Designing a minibinder against a BrnT family toxin

The target is a bacterial toxin of the BrnT family.

Target sequence: MAITYDFEWDPKKAQTNKMKHDVNFEEAATLFLDPMAMTIYDPEHSREEERWVTLGISKNSRLLLVCHTFHEKDLDAVTIRIFSSRKATKREVQEYGELK

Starting binder sequence: MIVTIKVTLKDGSELEVTVPKEEALKYLELFSKLIEEGKVKMIEVILTGEEKQRGIIFTDMDWEKVKKKIEKVLKEN

Here is the predicted structure of the unmutated complex.
Amino acid sequence: MAITYDFEWDPKKAQTNKMKHDVNFEEAATLFLDPMAMTIYDPEHSREEERWVTLGISKNSRLLLVCHTFHEKDLDAVTIRIFSSRKATKREVQEYGELK
Amino acid sequence: MIVTIKVTLKDGSELEVTVPKEEALKYLELFSKLIEEGKVKMIEVILTGEEKQRGIIFTDMDWEKVKKKIEKVLKEN
């Protein structure tokens, strides 16, 4: 089965995020390939659109947290919009390991 | 608009090209034999426009699906 992930983001936010957190959004997007990734609804930041937080391992073997939305385009198509990403905290590393 | 194609092979090596939109399919097709031979682990296609970047990641390589998806995305942009 082919797995295709469709992402989008604002280049200005991507640049700011790289400067602030040393995470580029291209790496952050690969986190969705982690079958052990945890996705949690973020109600505090879900105002005009539903926002989610995903914790997972990137292709560079870093545990990252990604703040994003899901946007359904068609019956079978979903776009993920990334608006921030950072390295996991010590607690988040522990939580990730507990789901093993 | 420019398009970056990054191909990660199963041995860990990476191939990367950045080309104008009009040349993207030509370069993607150069990788098709590697895809059909089962040597490709991941393909990342990044479209950079003035207001938005869009990324598409393929991990389970079906060349016909990759080609069809990218043709559609290029027509939309």

All structures and binding outcomes here were computed, not measured.

The first design made the edits K52P/F58D in the binder's fourth strand. Neither old residue had known contacts, because the starting binder could not be placed reliably on the target. The variant's predicted binding paralleled that of the start. Its placement was just as uncertain, leaving no contacts to interpret, and the edits were dropped.

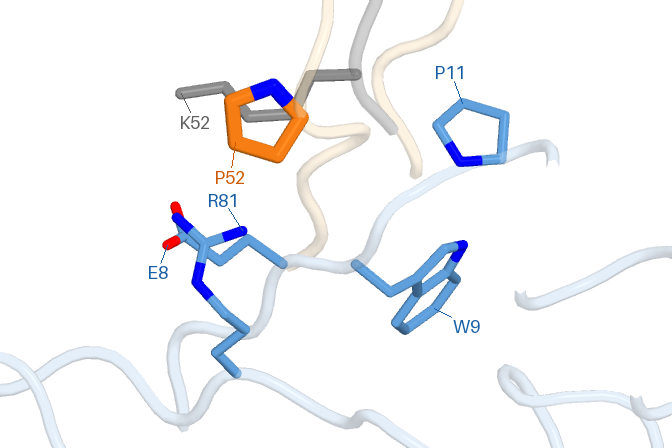
The binder edit K52P with target E8, W9, P11 and R81, showing the old side chain in gray, the new one in orange and target residues in blue. These views use one predicted model apiece and draw its polar contacts as dashes; the text follows the consensus of the predictions, so the two can differ.

T48K/E51D/Q53D changed the starting binder's third strand, fourth strand and the loop between them, again with no reliable contacts beforehand. The result was a large gain in predicted affinity, and this became the best design so far. Binder K48 formed a salt bridge with target E26, while binder D51 only grazed target D10 and P11. Binder D53 lay against target W9 and P11 and hydrogen-bonded to W9, including backbone to backbone. Together the edits probably helped settle the fourth strand alongside a target strand, though their shares could not be separated.

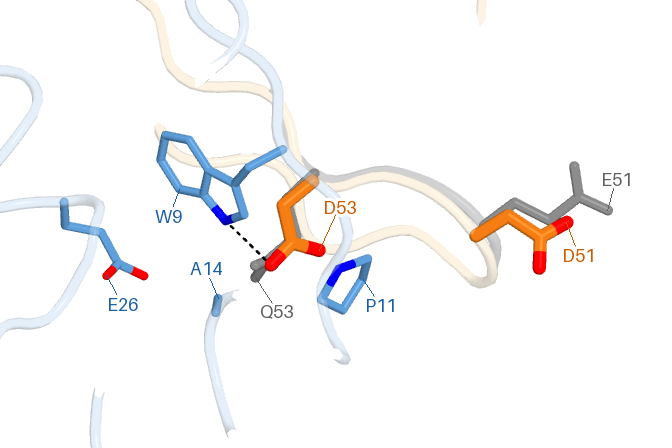
The binder edits Q53D and E51D with target W9, P11, A14 and E26.

In E50Q/R54Y, the binder's loop residue E50 had only brushed target P11. R54, in the fourth strand, had formed a salt bridge with target D6 while lying near the similarly charged target K73. Predicted binding held steady, and the edits were not kept. Q50 remained peripheral, and Y54 rested against target D6 and hydrogen-bonded to it. Binder T8 lost its hydrogen bond to target K59. Giving up a salt bridge may have been offset by the new contact and relief from repulsion.

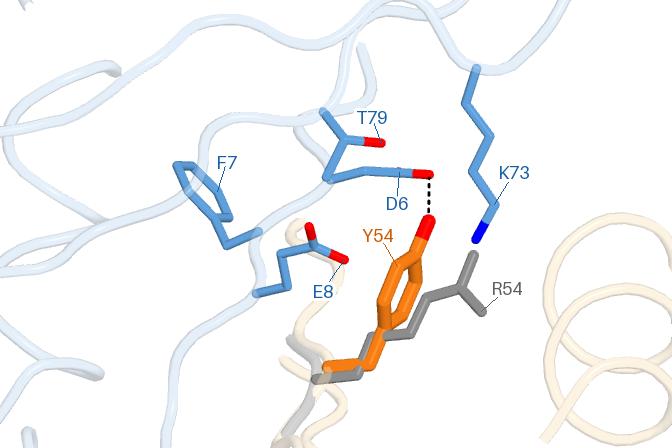
The binder edit R54Y with target D6, F7, E8, K73 and T79.

D51S/F58Y altered a binder loop residue that had grazed target D10 and P11 and a fourth-strand residue that had leaned on target T4. The variant was predicted to bind worse and was set aside. Both new residues kept the same contacts. Elsewhere, binder I56 gained contact with target D6, binder K69 traded its salt bridge with D6 for a hydrogen bond to target T4, and binder T8 lost its bond to target K59. These indirect losses may account for the decline.

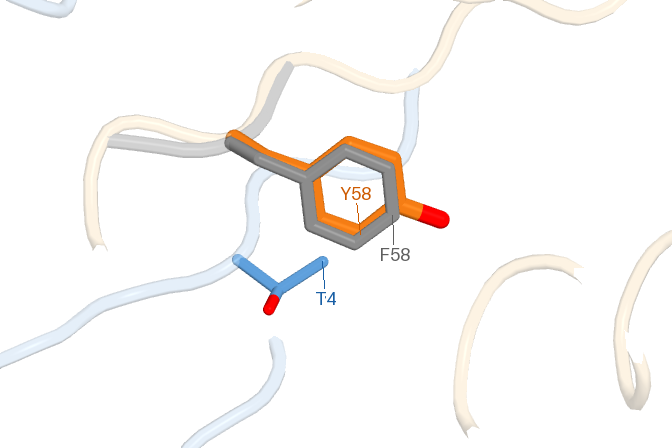
The binder edit F58Y with target T4.

Next came K39L/K52R/I56Y. The binder's loop residue K39 had no lasting contact. In the fourth strand, K52 had lain against target E8 in a salt bridge, and I56 had skimmed target T4, Y5 and D6. In the prediction, the variant underperformed the best design so far and was dropped. L39 stayed clear of the target, R52 preserved the salt bridge, and Y56 pressed against target D6. Binder I57, however, lost its backbone hydrogen bond with target Y5, and binder F58 and T8 lost their contacts too. The bulky tyrosine may have disturbed the strand pairing, although it was not tested alone.

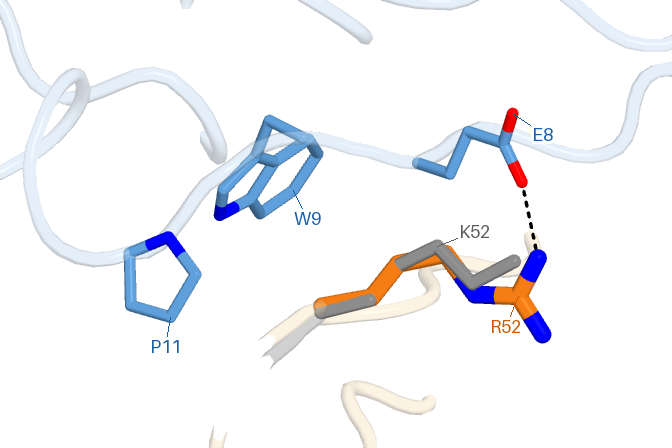
The binder edit K52R with target E8, W9 and P11.

T8D/E44V changed two binder residues that had met target K59: T8, in the first strand, by a hydrogen bond, and E44, in the third, by a salt bridge. Predicted affinity showed a loss, and neither edit was kept. D8 made its own salt bridge with target K59, while V44 made no lasting contact. Moving the negative charge to another strand apparently did not replace the original arrangement around that lysine.

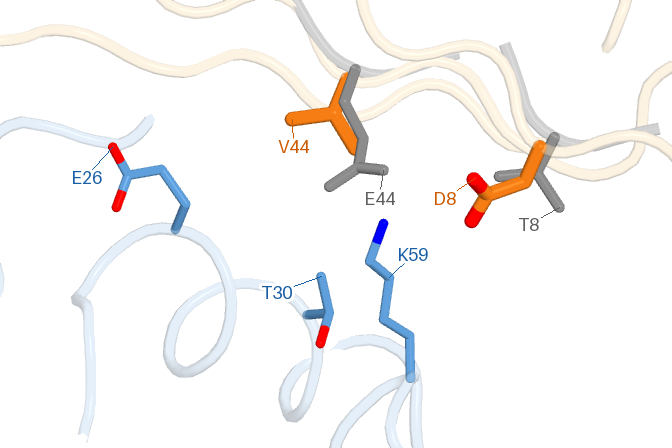
The binder edits T8D and E44V with target E26, T30 and K59.

The single edit G55M added a side chain in the binder's fourth strand, where glycine had offered only backbone hydrogen bonding with target F7. Predicted binding improved greatly, making this the best design so far. M55 kept the backbone pairing and nestled against target W9, E26 and A29. Binder I56 also gained contact with target D6, though binder D53 now lay near the negative target E26. The long, flexible, nonpolar methionine probably filled a space that glycine had left empty, burying more surface without upsetting the strand.

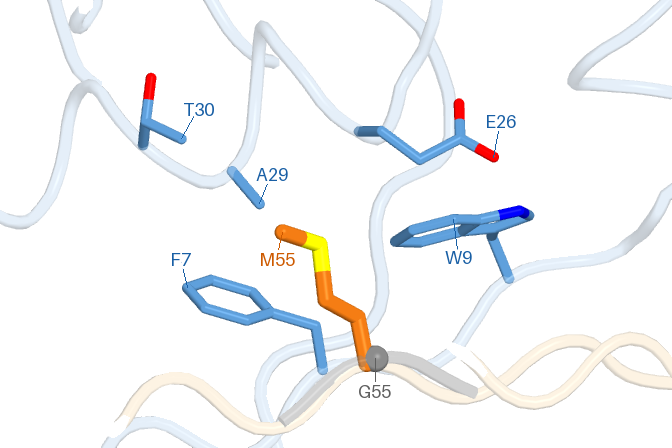
The binder edit G55M with target F7, W9, E26, A29 and T30.

M42Y/K69Y introduced two tyrosines. Binder M42, in the third strand, had rested against target K59, and binder K69, in the second helix, had formed a salt bridge with target D6. The variant was predicted to bind better, and both edits were carried forward. Y42 touched target L33 as well as K59. Y69 spread across target T4, D6 and A77 and hydrogen-bonded to D6. Broader coverage by the rings probably outweighed losing the salt bridge and a contact between binder I57 and target T30, but this design could not divide the credit.

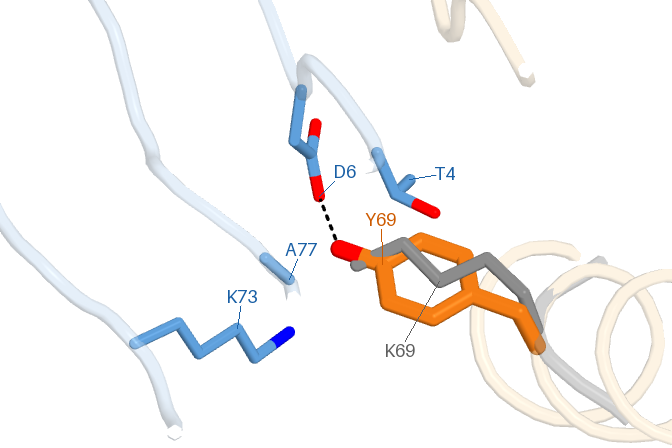
The binder edit K69Y with target T4, D6, K73 and A77.

S13T changed a residue in the binder's second strand that had no lasting contact with the target. The variant's predicted binding matched that of the best design so far, which stayed in place. T13 was also out of contact, so an added methyl group presumably had little to act on. Binder D60 now lay near the negative target D76, at no evident cost.

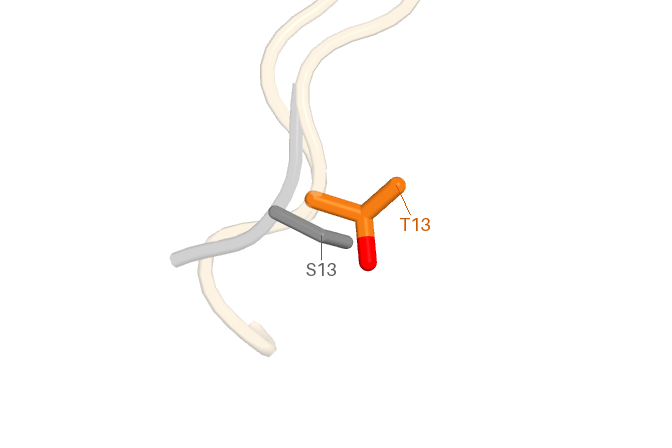
The binder edit S13T, with no target residue close enough to be drawn.

In T59P/K68R, binder T59, in the loop after the fourth strand, had hydrogen-bonded to the backbone of target I3 and lain against target Y5. K68, in the second helix, had no lasting contact. There was a large loss of predicted affinity, and the edits were discarded. The binder adopted a different pose, with P59 touching target I3 and R68 hydrogen-bonding to the backbone of target L99 and K100. Proline can donate no hydrogen bond and restricts the backbone, which made it the likelier cause.

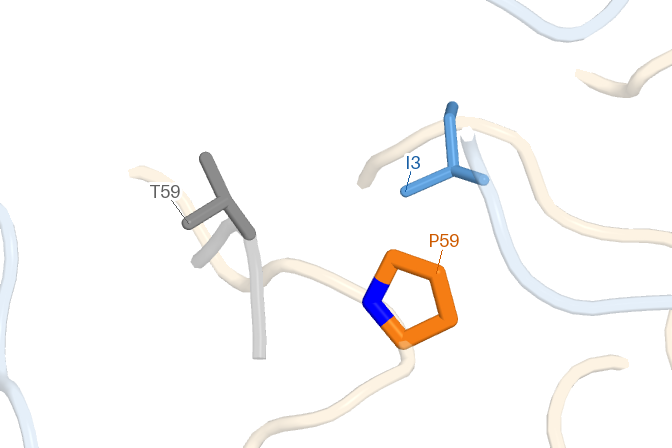
The binder edit T59P with target I3, the old binder laid onto the new pose.

I56L/T59P/K72E combined that proline with two other edits. Binder I56 had rested on target D6, binder T59 had engaged target I3 and Y5, and binder K72, in the second helix, had sat near the positive target K73. Predicted binding deteriorated sharply, and nothing was kept. The pose changed again: L56 paired with the backbone of target T39 and touched T39, W52 and F70, P59 met target I3, and E72 had no lasting partner. Leucine's new contacts belonged to a displaced binder, so they said little about its fit at the original site.

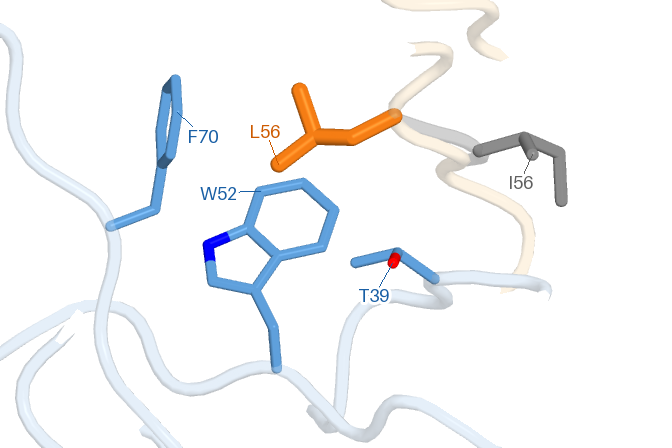
The binder edit I56L with target T39, W52 and F70, the old binder laid onto the new pose.

K48Y/D53Y replaced two charged binder residues. K48 had formed a salt bridge with target E26, while D53 had hydrogen-bonded to target W9 and lain against W9 and P11, near the negative E26. The variant was predicted to bind about as well and was not adopted. Y48 hydrogen-bonded to target E26. Y53 kept the backbone pairing and the contact with W9 and P11, losing the additional hydrogen bond but also the repulsion. These particular charges seemed dispensable when their replacements reached the same partners.

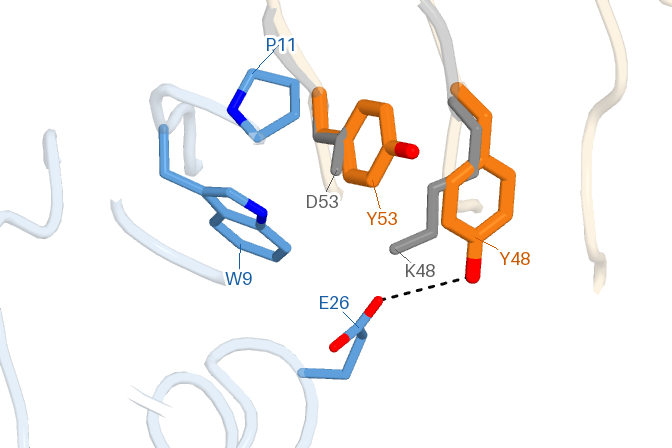
The binder edits D53Y and K48Y with target W9, P11 and E26.

K52R was then made alone, at the binder lysine that had lain against target E8 in a salt bridge. Its predicted binding was on a par with the best design so far, and lysine was retained. Arginine reproduced both interactions, suggesting that either long, positive side chain would serve. The earlier decline with K39L/K52R/I56Y therefore probably came from the other edits.

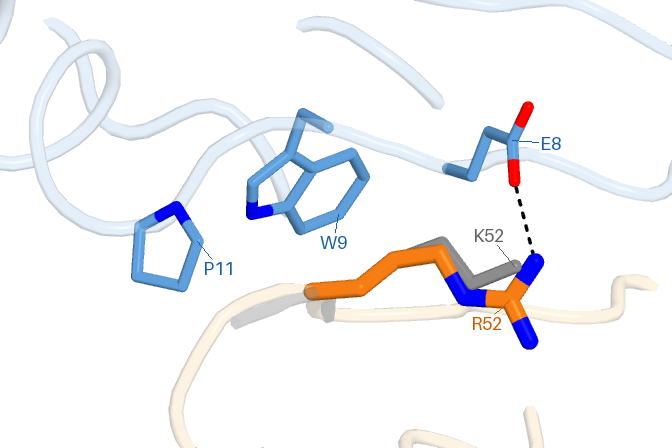
The binder edit K52R with target E8, W9 and P11.

R54H/Y69D changed two binder residues facing target D6. R54 had formed a salt bridge with it, close to target K73, and Y69 had hydrogen-bonded to it while covering target T4, D6 and A77. Predicted affinity fell, and the edits were dropped. H54 still touched and hydrogen-bonded to target D6, but D69 only grazed target A2. Binder K65 gained contact with A2, and binder T8 lost its bond to target K59. Since an earlier design had tolerated losing R54, the likelier problem was replacing the broad ring with a short acid near an acidic target residue.

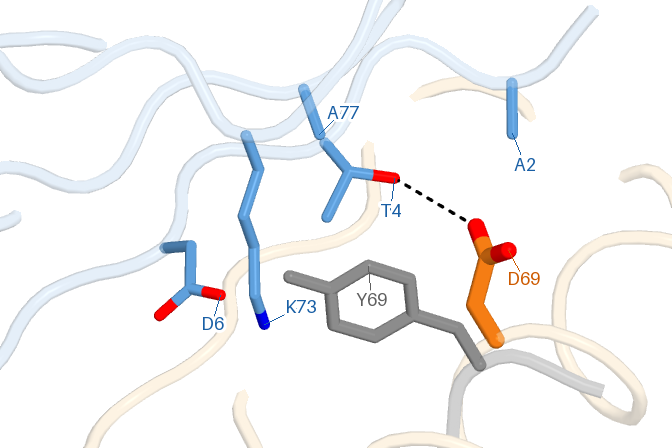
The binder edit Y69D with target A2, T4, D6, K73 and A77.

T59P by itself replaced the binder threonine that had bonded to the backbone of target I3 and rested against target Y5. Predicted binding worsened greatly, and the edit was rejected. The pose changed, and P59 was left touching I3 without the hydrogen bond. This edit alone was thus enough to account for the large losses in both earlier designs containing it. Threonine probably secures the end of the paired strand in a way that proline cannot.

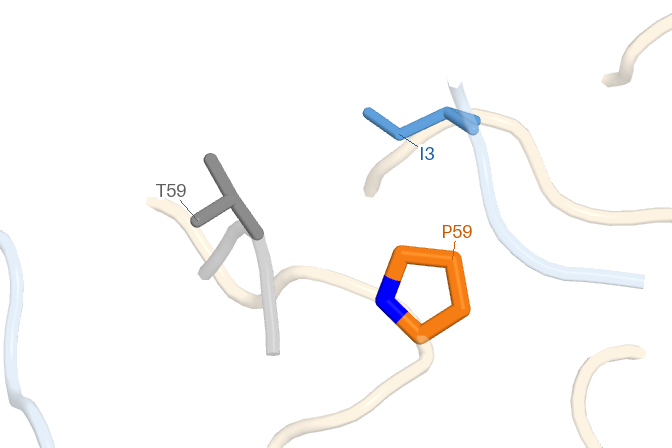
The binder edit T59P with target I3, the old binder laid onto the new pose.

Y69N put a small, neutral amide in place of the binder tyrosine that had covered target T4, D6 and A77 and hydrogen-bonded to D6. The variant was predicted to bind worse, so tyrosine stayed. N69 only brushed target T4, and binder D60 lay near the negative target D76. A decline without any added charge suggested that this position needs reach and contact area, which asparagine and aspartate both lack.

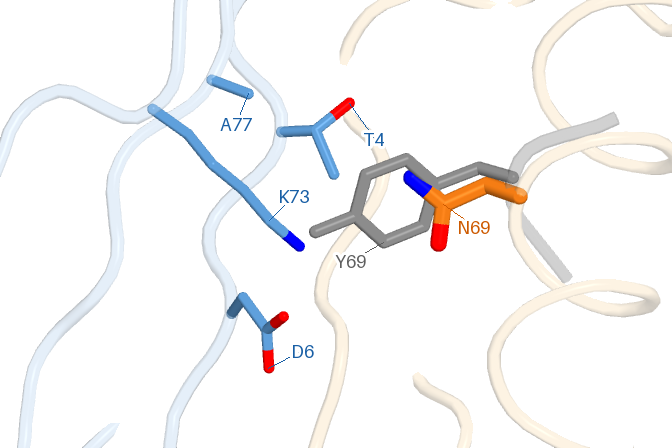
The binder edit Y69N with target T4, D6, K73 and A77.

In K52Y/M55I/D60Y, binder K52 had formed a salt bridge with target E8, binder M55 had fitted against target W9, E26 and A29, and the binder's loop residue D60 had touched target A2. In the prediction, the variant fell far short of the best design so far and was discarded. Y52 only skimmed target E8, W9 and P11, while Y60 still touched A2. I55 kept its backbone pairing with target F7 and its contact with W9, but no longer reached E26 or A29. Binder T8 and Y42 lost contact with target K59, and binder I46 with target E26. The missing salt bridge and the shorter, branched isoleucine may both have contributed.

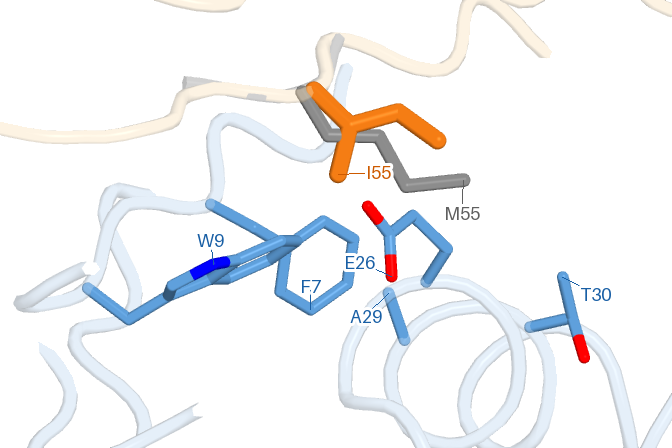
The binder edit M55I with target F7, W9, E26, A29 and T30.

Y42K/D53G/Y69K changed three contacting binder residues. Y42 had lain against target L33 and K59, D53 against target W9 and P11, and Y69 across target T4, D6 and A77. The outcome was a loss of predicted affinity, and none was kept. K42 touched only L33, G53 retained only the backbone pairing with W9, and K69 met only D6, restoring that salt bridge. Binder T8 and E14 lost their bonds to target K59, which now had binder K6 nearby, and binder M55 lost contact with target A29. Reduced coverage and extra positive charge near K59 were both plausible causes.

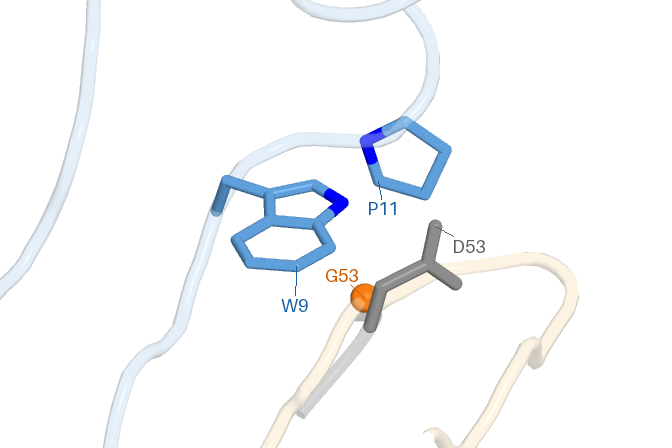
The binder edit D53G with target W9 and P11.

In Y42E/M55F/D60Y, binder Y42 had touched target L33 and K59, binder M55 had filled the space by target W9, E26 and A29, and binder D60 had touched target A2. Predicted binding declined, and the edits were dropped. E42 formed a salt bridge with K59 but lost L33. F55 kept methionine's contacts and also pressed against target F7, while Y60 covered target A2, I3 and T4 and hydrogen-bonded to T4. Meanwhile binder T8 and E14 lost their bonds to target K59, and binder I46 lost target E26. The new contacts apparently did not make up for those displaced, though no single edit could be blamed.

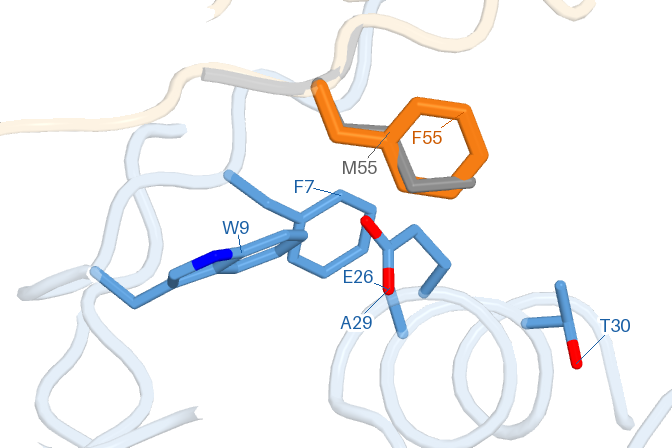
The binder edit M55F with target F7, W9, E26, A29 and T30.

The best design overall carried M42Y/T48K/E51D/Q53D/G55M/K69Y. It was predicted to bind far better than the start, with a confidently modelled interface.

Its sequence: MIVTIKVTLKDGSELEVTVPKEEALKYLELFSKLIEEGKVKYIEVILKGEDKDRMIIFTDMDWEKVKKYIEKVLKEN

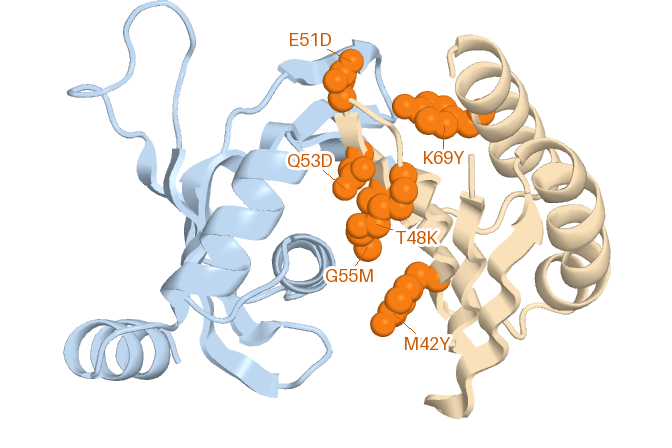
The whole final complex, with the target in pale blue, the binder in pale orange and the side chains that differ from the start as orange spheres.

The predictions favor a binder that lays a strand along the target's N-terminal strand, with binder positions 53, 55 and 57 pairing backbone to backbone with target W9, F7 and Y5. Binder T59 closes that stretch with a hydrogen bond to target I3. For side chains, the clearest support is for a long, flexible methionine at binder position 55, reaching target W9, E26 and A29, and a broad tyrosine at 69, covering target T4, D6 and A77. Binder I57 adds nonpolar contact with target Y5, F7 and L33, and tyrosine at 42, though never tested alone, spans target L33 and K59.

Around this core, the predictions favor lysine or arginine at binder position 52 for target E8, and charged or hydrogen-bonding partners at 48 and 54 for target E26 and D6. They also favor leaving binder T8, E14 and E44 in place around target K59. They argue most strongly against proline at binder position 59, and also against short side chains at 69, glycine at 55, and combinations that add local contacts while loosening the strand pairing.